# Editing an antibody Fv against a Paenibacillus DUF1292 domain-containing protein

Target sequence: MIAYGGTELKELRFERMEARIEPRDEQWIDVEVRFRLADGSVPPEGFEELSALLICTHDGEIFDIVPQDEGRDCEFRFTESEKQQLRSFYEREVRHRIG

Starting antibody: VH: EVQLVESGAEVKKPGSSVKVSCKASGYSFDSKLLHWVRQAPGQGLEWMGGIVLIIGKTYYAQKFQGRVTITADESTSTAYMELSSLRSEDTAVYYCARFSVRKHYVSEVWGQGTTVTVSS VL: QSALTQPASVSGSLGQSVTISCTGTSSDVGRYVSVSWYQQHPGKAPNLMIYETNRISGVSNRFSGSKSGNTASLTISGLQAEDEADYYCSSLTRSLLWVFGGGTKLTVL

In silico complex, binder last:
């Protein structure tokens, strides 16, 4: 994860990812992804409950992938490796459930 | 805080191409829709197309399909819009904009606009 | 011919309210699912004011949006001189295609 305005990069590895699909409106679907952090992965200090929000269209296209702390927006972004882990999980396990 | 800075004004001949750049500062470039809207003198806004950066997918208005190409260079935080086979009616101000959706809010930031003049 | 129809102009006096309409004219009405409102002052870039019925952060509560059937409406209450501008509706399809209405010039009398 990368802090806004920060320079330090901490790569996370996700395991046991689970998704909750929650339609937001006629345009957007929220896909909340919860997970465990693999050995050696530690979230930035001050996080209580890290999760991911995938913002999707009703056609199942990913518009954005953002981190959350206790289900709220936070001042961090995912690295490309972290986004790829979440995207791979979404395409494999979640996308077919949208529609 | 996100800012978008577009390339400078251009004067082009009919039949040529123009490539307008849109450089982002801040943290917004990697996870958003960047899109292009033009406005001819005294006319309304016209959407041209965009790119969803996380998946690298482009979307084009049917009117511009085949003439417009939108690309992005993540290493320089810069998006590009290239319009080919220019005509006098392509004379306009070309805006880039970044559209962002979060769980509880939406935001959109606009560039200052690039004037493209097509004259014979 | 725009898929979104707006009046070319509207006017109102200081302190009054005005409403600007935006009506879908396409037979594919269902493909336009998100409606937004933009304000543009002369020589400036457009500024997103309303997404669906929600004000963008920092936008005055004098601006409100509503939607009923094929018609979206922007209402500006307590008109001020700086509200004199061009106003555009736009629609975003489920397939992330955008379209703009023809625009409405607001004159504050």
């Amino acid at each position: 994860m990368i802090a806004y305005g920060g320079t330090e990069l901490k790569e996370l590895r996700f395991e046991r990812m689970e998704a909750r699909i929650e339609p937001r409106d006629e345009q957007w679907i929220d896909v909340e992804v919860r997970f465990r952090l693999a050995d050696g992965s530690v979230p930035p200090e001050g996080f209580e409950e890290l999760s991911a929000l995938l913002i999707c269209t009703h056609d199942g296209e990913i518009f954005d992938i953002v981190p959350q702390d206790e289900g709220r927006d936070c001042e961090f972004r995912f690295t490309e490796s972290e986004k790829q882990q979440l995207r791979s999980f979404y395409e494999r396990e979640v996308r077919h459930r949208i529609g | 805080e996100v800012q978008l800075v577009e390339s400078g004004a251009e004067v082009k001949k009919p039949g040529s191409s123009v490539k307008v750049s849109c450089k982002a500062s801040g943290y917004s470039f990697d996870s958003k829709l960047l899109h292009w809207v033009r406005q001819a003198p005294g006319q309304g806004l016209e959407w041209m197309g965009g790119i969803v950066l996380i998946i690298g997918k482009t979307y084009y208005a049917q009117k511009f399909q085949g003439r417009v190409t939108i690309t992005a260079d993540e290493s320089t935080s810069t998006a590009y819009m290239e319009l080919s086979s220019l005509r006098s009616e392509d004379t306009a101000v070309y805006y880039c904009a970044r559209f962002s959706v979060r769980k509880h809010y939406v935001s959109e930031v606009w560039g200052q606009g690039t004037t493209v003049t097509v004259s014979s | 011919q725009s898929a979104l129809t707006q009046p070319a102009s509207v006017s109102g006096s200081l302190g009054q309210s005005v409403t600007i309409s935006c009506t879908g004219t396409s037979s594919d009405v269902g493909r336009y699912v998100s409606v937004s409102w933009y304000q543009q002052h002369p020589g400036k870039a457009p500024n997103l004011m309303i997404y669906e019925t929600n004000r963008i952060s920092g936008v005055s509560n004098r601006f409100s949006g509503s939607k009923s059937g094929n018609t979206a409406s922007l209402t500006i209450s307590g008109l001020q001189a700086e509200d004199e501008a061009d106003y555009y509706c736009s629609s975003l399809t489920r397939s992330l295609l955008w379209v703009f209405g023809g625009g409405t010039k607001l004159t504050v009398l």

The site on the target centred on strands bearing the hydrophobic residues W28, I55 and F63, with the acidic D64 alongside. Loops contributed R24, E26, Q27 and R77, and a helix added E80, K83 and R87.

All structures and binding outcomes here were predicted by computation, and none came from an assay. Antibody residues are labelled heavy-chain or light-chain and numbered sequentially along each chain; unlabelled residues belong to the target.

## Round 1: heavy-chain D30G + R102K

The heavy-chain D30G + R102K pair was predicted to be neutral for affinity, so the starting design remained the current lead. Glycine gave up salt bridges to R77 and K83 but also removed a negative charge near E80, effects that may have offset each other. Lysine preserved the arginine's contacts with Y4, R24 and V66 and also reached D73.

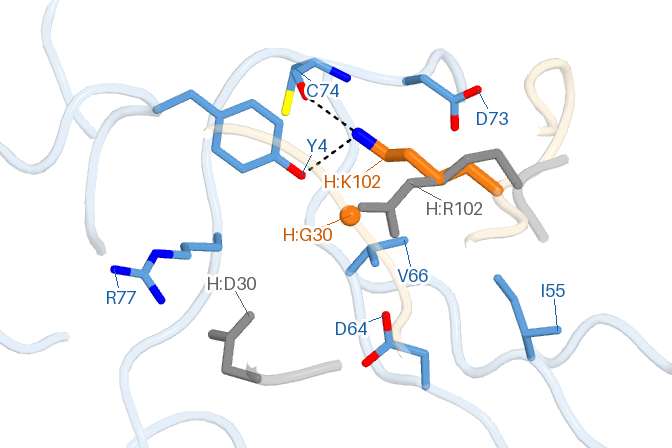
Heavy-chain D30G + R102K, with old side chains in gray, new ones in orange, and target residues including Y4, V66 and R77 in blue. Here and below, any dashes link polar atoms that lie close in one sampled model; only those that persist from model to model count as bonds in the text.

## Round 2: light-chain Y32L + T93S

Once light-chain Y32L + T93S was present, the modelled hold on the target tightened, and this variant became the current lead. Leucine grazed E26, whereas the tyrosine had made no lasting contact, and serine kept threonine's backbone hydrogen bond to Q27. Elsewhere, light-chain S34 gained packing against Q27, and heavy-chain K32 against F63 and D64. The benefit may have been indirect, and neither edit could be credited alone.

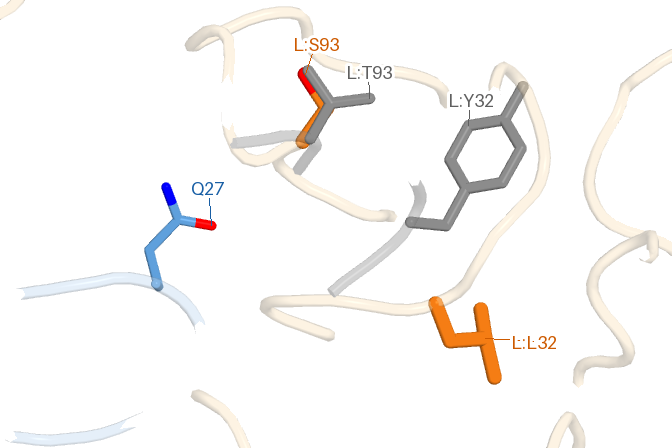
Light-chain Y32L + T93S with target Q27.

## Round 3: heavy-chain S28E + L34I

With heavy-chain S28E + L34I, the antibody was expected to bind more tightly, and both edits were carried forward. Unlike serine, glutamate just reached R77, offering it a complementary charge. Heavy-chain position 34 had no stable target contact before or after, though it might have influenced the loop's shape. These small changes did not clearly explain the gain.

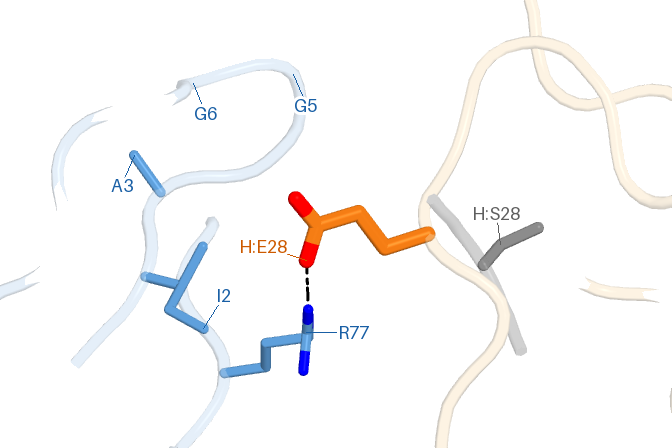
Heavy-chain S28E with target G5, G6 and R77.

## Round 4: heavy-chain I54L + light-chain R31K

Heavy-chain I54L + light-chain R31K left predicted affinity about the same and was set aside. Leucine retained isoleucine's packing against I62, D64 and I65 and added K83. The light-chain lysine lost the arginine's salt bridge to E26, which was perhaps either dispensable or balanced by the new packing.

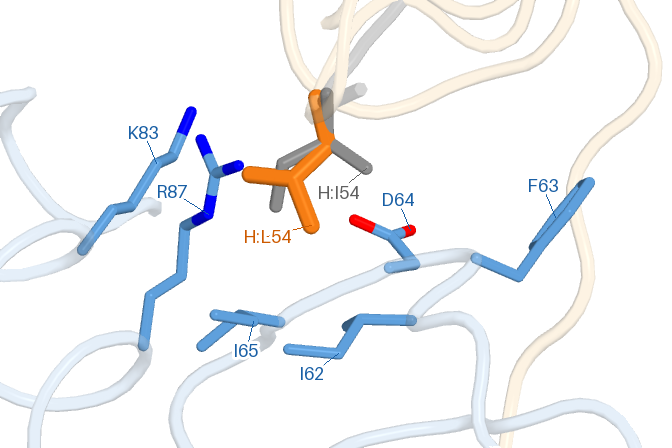
Heavy-chain I54L with target I62, D64, I65 and K83.

## Round 5: heavy-chain H104Y + light-chain Y51F

With heavy-chain H104Y + light-chain Y51F in place, the computed grip held steady, and the current lead stood. The new heavy-chain tyrosine made a backbone hydrogen bond to D73, which histidine had only brushed. Phenylalanine, lacking a hydroxyl, lost the hydrogen bond to W28, and heavy-chain K103 lost its backbone bond to R24. Gains and losses may have cancelled.

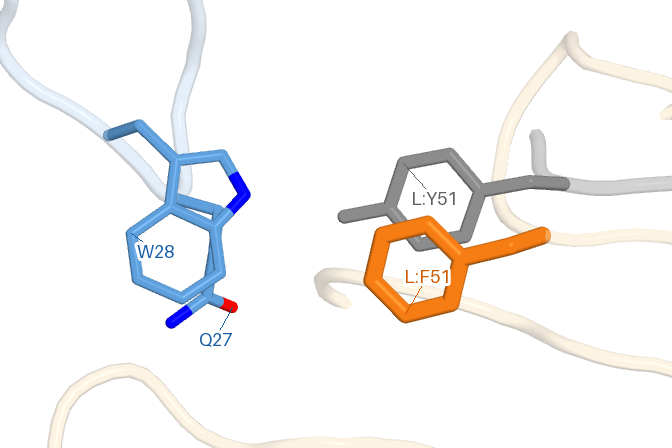
Light-chain Y51F with target Q27 and W28.

## Round 6: light-chain Y51E

With light-chain Y51E, the antibody was expected to bind about as tightly, and the edit was not kept. Glutamate lost the tyrosine's hydrogen bond to W28, and light-chain S34 lost its bond to Q27, while heavy-chain R102 gained a salt bridge to D64. The aromatic ring at this framework position thus appeared nonessential.

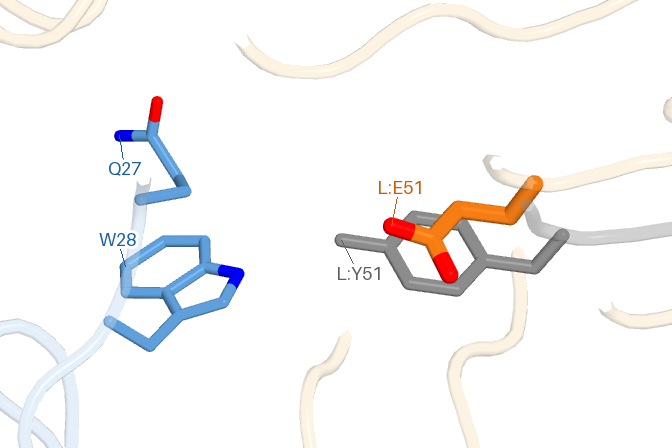
Light-chain Y51E with target Q27 and W28.

## Round 7: heavy-chain E28T

The heavy-chain E28T edit was neutral for predicted affinity, leaving the current lead unchanged. Threonine dropped glutamate's faint contact with R77. This suggested that a negative charge here was not required and was unlikely to be the whole explanation for round 3.

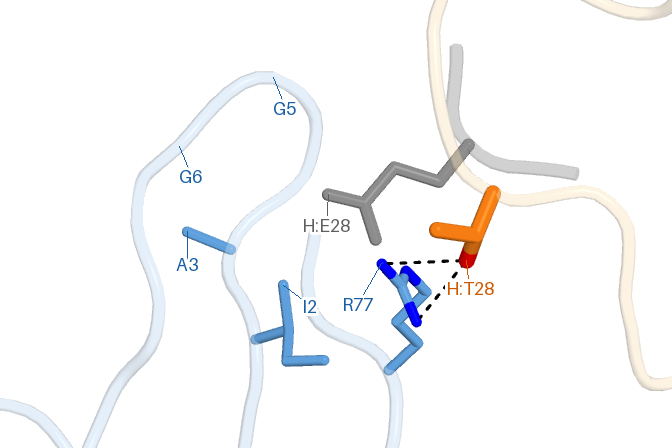
Heavy-chain E28T with target G5, G6 and R77.

## Round 8: light-chain V33P + S93T

When light-chain V33P + S93T was present, the modelled hold loosened, and the pair was rejected. Valine had rested against E26 and Q27, but proline engaged neither, and neighbouring light-chain S34 lost its hydrogen bond to Q27. The restored threonine kept the backbone bond to Q27. Lost packing was a plausible cause, although this pair also undid part of round 2.

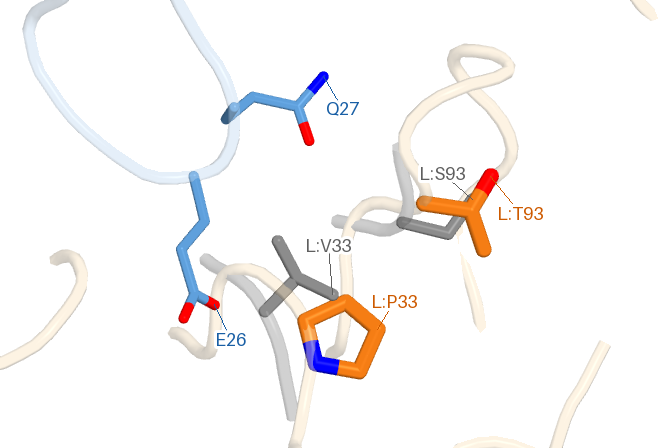
Light-chain V33P + S93T with target E26 and Q27.

## Round 9: heavy-chain E28T + light-chain V33S

Heavy-chain E28T + light-chain V33S reduced predicted affinity and was discarded. The threonine, here lying against R77, had been neutral alone, which pointed to the light-chain edit. Small, polar serine only skimmed E26, where valine had covered both E26 and Q27. The bond from light-chain S34 to Q27 disappeared again, but round 6 had tolerated that, so the missing valine packing seemed the better explanation.

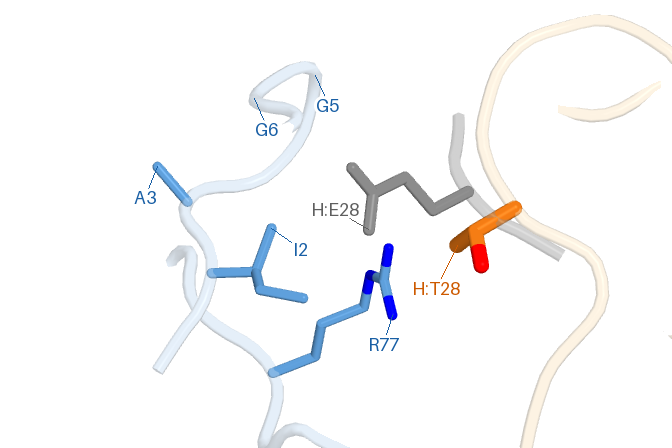
Heavy-chain E28T with target I2, A3 and R77.

## Round 10: heavy-chain E28S + V101P

With heavy-chain E28S + V101P, the antibody was expected to bind less tightly, so neither edit was retained. Serine lay against R77, and proline preserved valine's packing with W28 and F63. Proline also gained a backbone hydrogen bond to R24, but heavy-chain R102 and K103 both lost theirs. Its rigid ring may have distorted CDR-H3, though the edit was not tested alone.

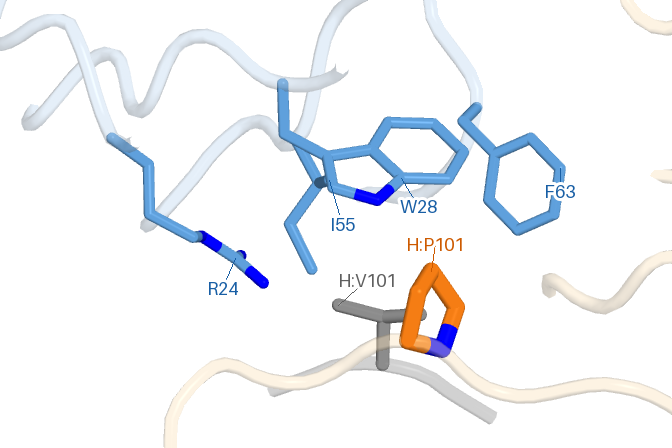
Heavy-chain V101P with target R24, W28, I55 and F63.

## Round 11: heavy-chain K32G

Once heavy-chain K32G was present, the predicted hold tightened, and this variant became the current lead. Lysine's salt bridge to D64 gave way to a backbone hydrogen bond from glycine. Heavy-chain R102 took up a salt bridge with D64 and released its hydrogen bond to Y4. Removing the long side chain probably let the CDR-H1 backbone fit better against the target strand. The arginine bridge alone was a weaker explanation, having appeared in round 6 without a net gain.

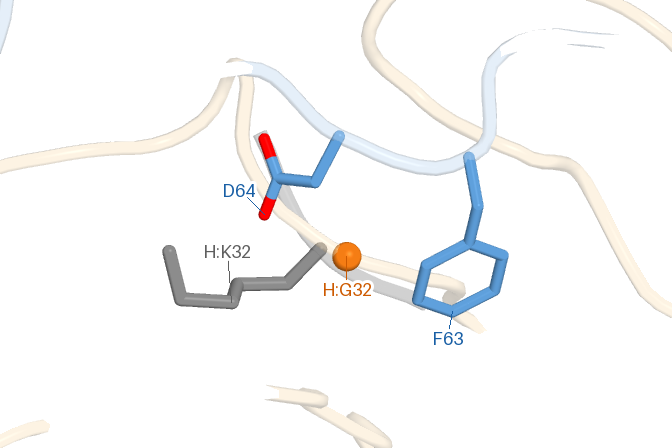
Heavy-chain K32G with target F63 and D64.

## Round 12: heavy-chain I54V + K103P

With heavy-chain I54V + K103P, binding was expected to be about as tight, and the current lead stayed. Valine still contacted D64 and I65, exchanging isoleucine's K83 contact for a backbone hydrogen bond to R87. Proline replaced lysine's backbone bond to R24 with packing and remained against L53. The retained nonpolar contacts apparently sufficed.

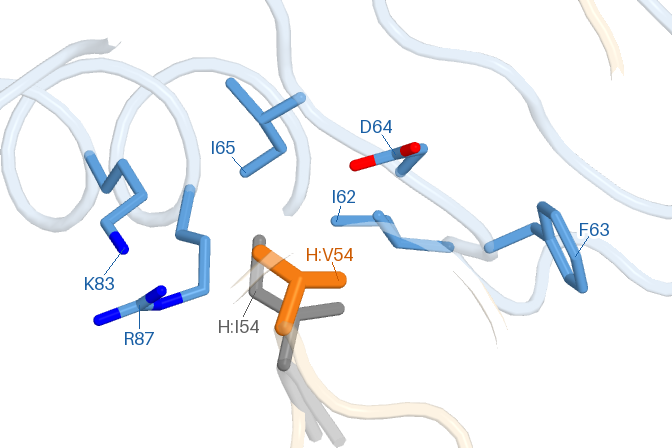
Heavy-chain I54V with target D64, I65, K83 and R87.

## Round 13: heavy-chain Y27L + D30W

Heavy-chain Y27L + D30W had little effect on computed affinity and was not adopted. Leucine lost the tyrosine's packing against Y4, and tryptophan merely brushed K83, with which aspartate had formed a salt bridge. As in round 1, relief of repulsion from E80 may have compensated.

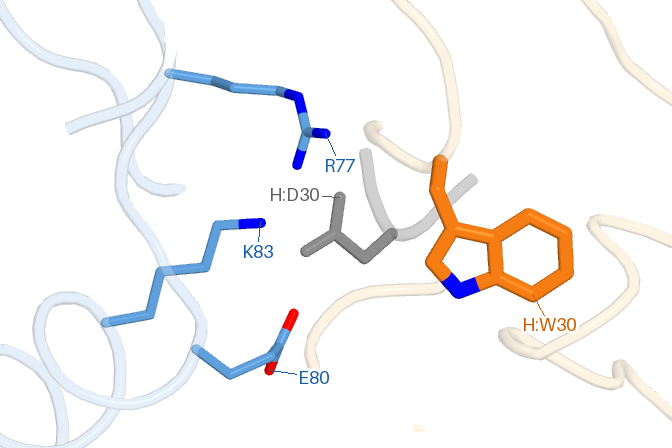
Heavy-chain D30W with target R77, E80 and K83.

## Round 14: heavy-chain I55Y + R102Y

With heavy-chain I55Y + R102Y in place, the modelled grip stayed level, and the pair was left out. The first tyrosine settled against I62 and R87, whereas isoleucine had only grazed E61 and I62. The second kept the backbone bond to R24 but lost arginine's salt bridge to D64 and its packing with V66 and D73. Either the changes balanced or neither mattered much.

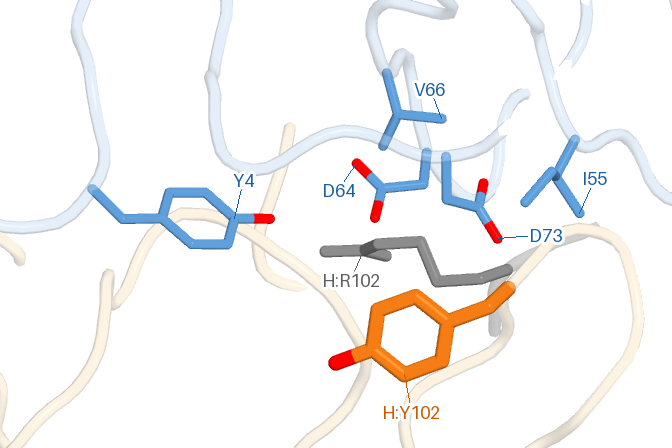
Heavy-chain R102Y with target D64, V66 and D73.

## Round 15: heavy-chain R102Y

With heavy-chain R102Y alone, the antibody was expected to bind about as tightly, and the current lead was kept. Tyrosine maintained the R24 backbone bond and V66 packing, while heavy-chain K103 gained a backbone bond to D73. Losing the D64 salt bridge therefore seemed to need no compensation from heavy-chain I55Y.

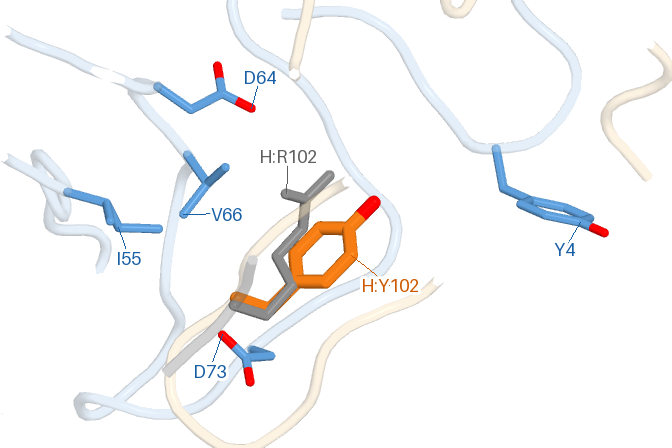
Heavy-chain R102Y with target Y4, D64, V66 and D73.

## The design with heavy-chain S28E + K32G + L34I and light-chain Y32L + T93S

The round 11 variant was the best overall. It was predicted to bind far better than the starting antibody, and its interface was modelled with confidence.

Final sequence: VH: EVQLVESGAEVKKPGSSVKVSCKASGYEFDSGLIHWVRQAPGQGLEWMGGIVLIIGKTYYAQKFQGRVTITADESTSTAYMELSSLRSEDTAVYYCARFSVRKHYVSEVWGQGTTVTVSS VL: QSALTQPASVSGSLGQSVTISCTGTSSDVGRLVSVSWYQQHPGKAPNLMIYETNRISGVSNRFSGSKSGNTASLTISGLQAEDEADYYCSSLSRSLLWVFGGGTKLTVL

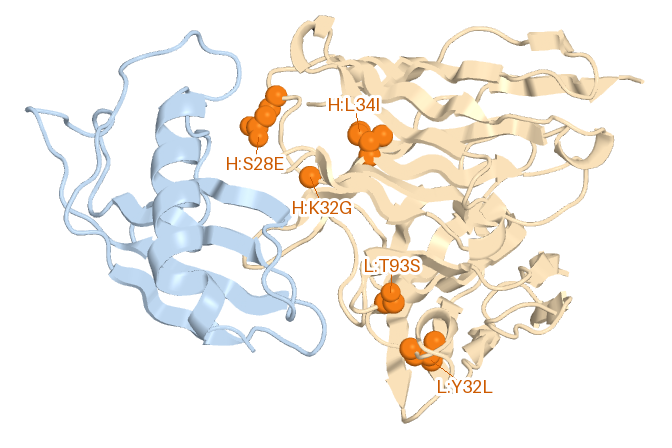
The final complex, with the target in pale blue, the antibody in pale orange, and side chains that differ from the start as orange spheres.

## What the target wants from a binder

The predictions favored a hydrophobic centre over W28 and F63, supplied by heavy-chain L33, V52, F99 and V101 and light-chain L92 and L96, although most of these were never varied. Beside it, they favored glycine over lysine at heavy-chain position 32, with the backbone bonding to D64. At the E26 and Q27 loop, they favored a compact nonpolar side chain, valine, at light-chain position 33. Light-chain L32 + S93 and heavy-chain E28 + I34 were each favored as a pair.

Heavy-chain positions 30 and 102 and light-chain position 51 accepted quite different side chains, and heavy-chain position 54 accepted each branched aliphatic residue tried. Individual salt bridges often appeared replaceable. The predictions argued against proline or serine at light-chain position 33 and, less certainly, against proline at heavy-chain position 101, which accompanied a rearrangement of the CDR-H3 backbone bonds to R24.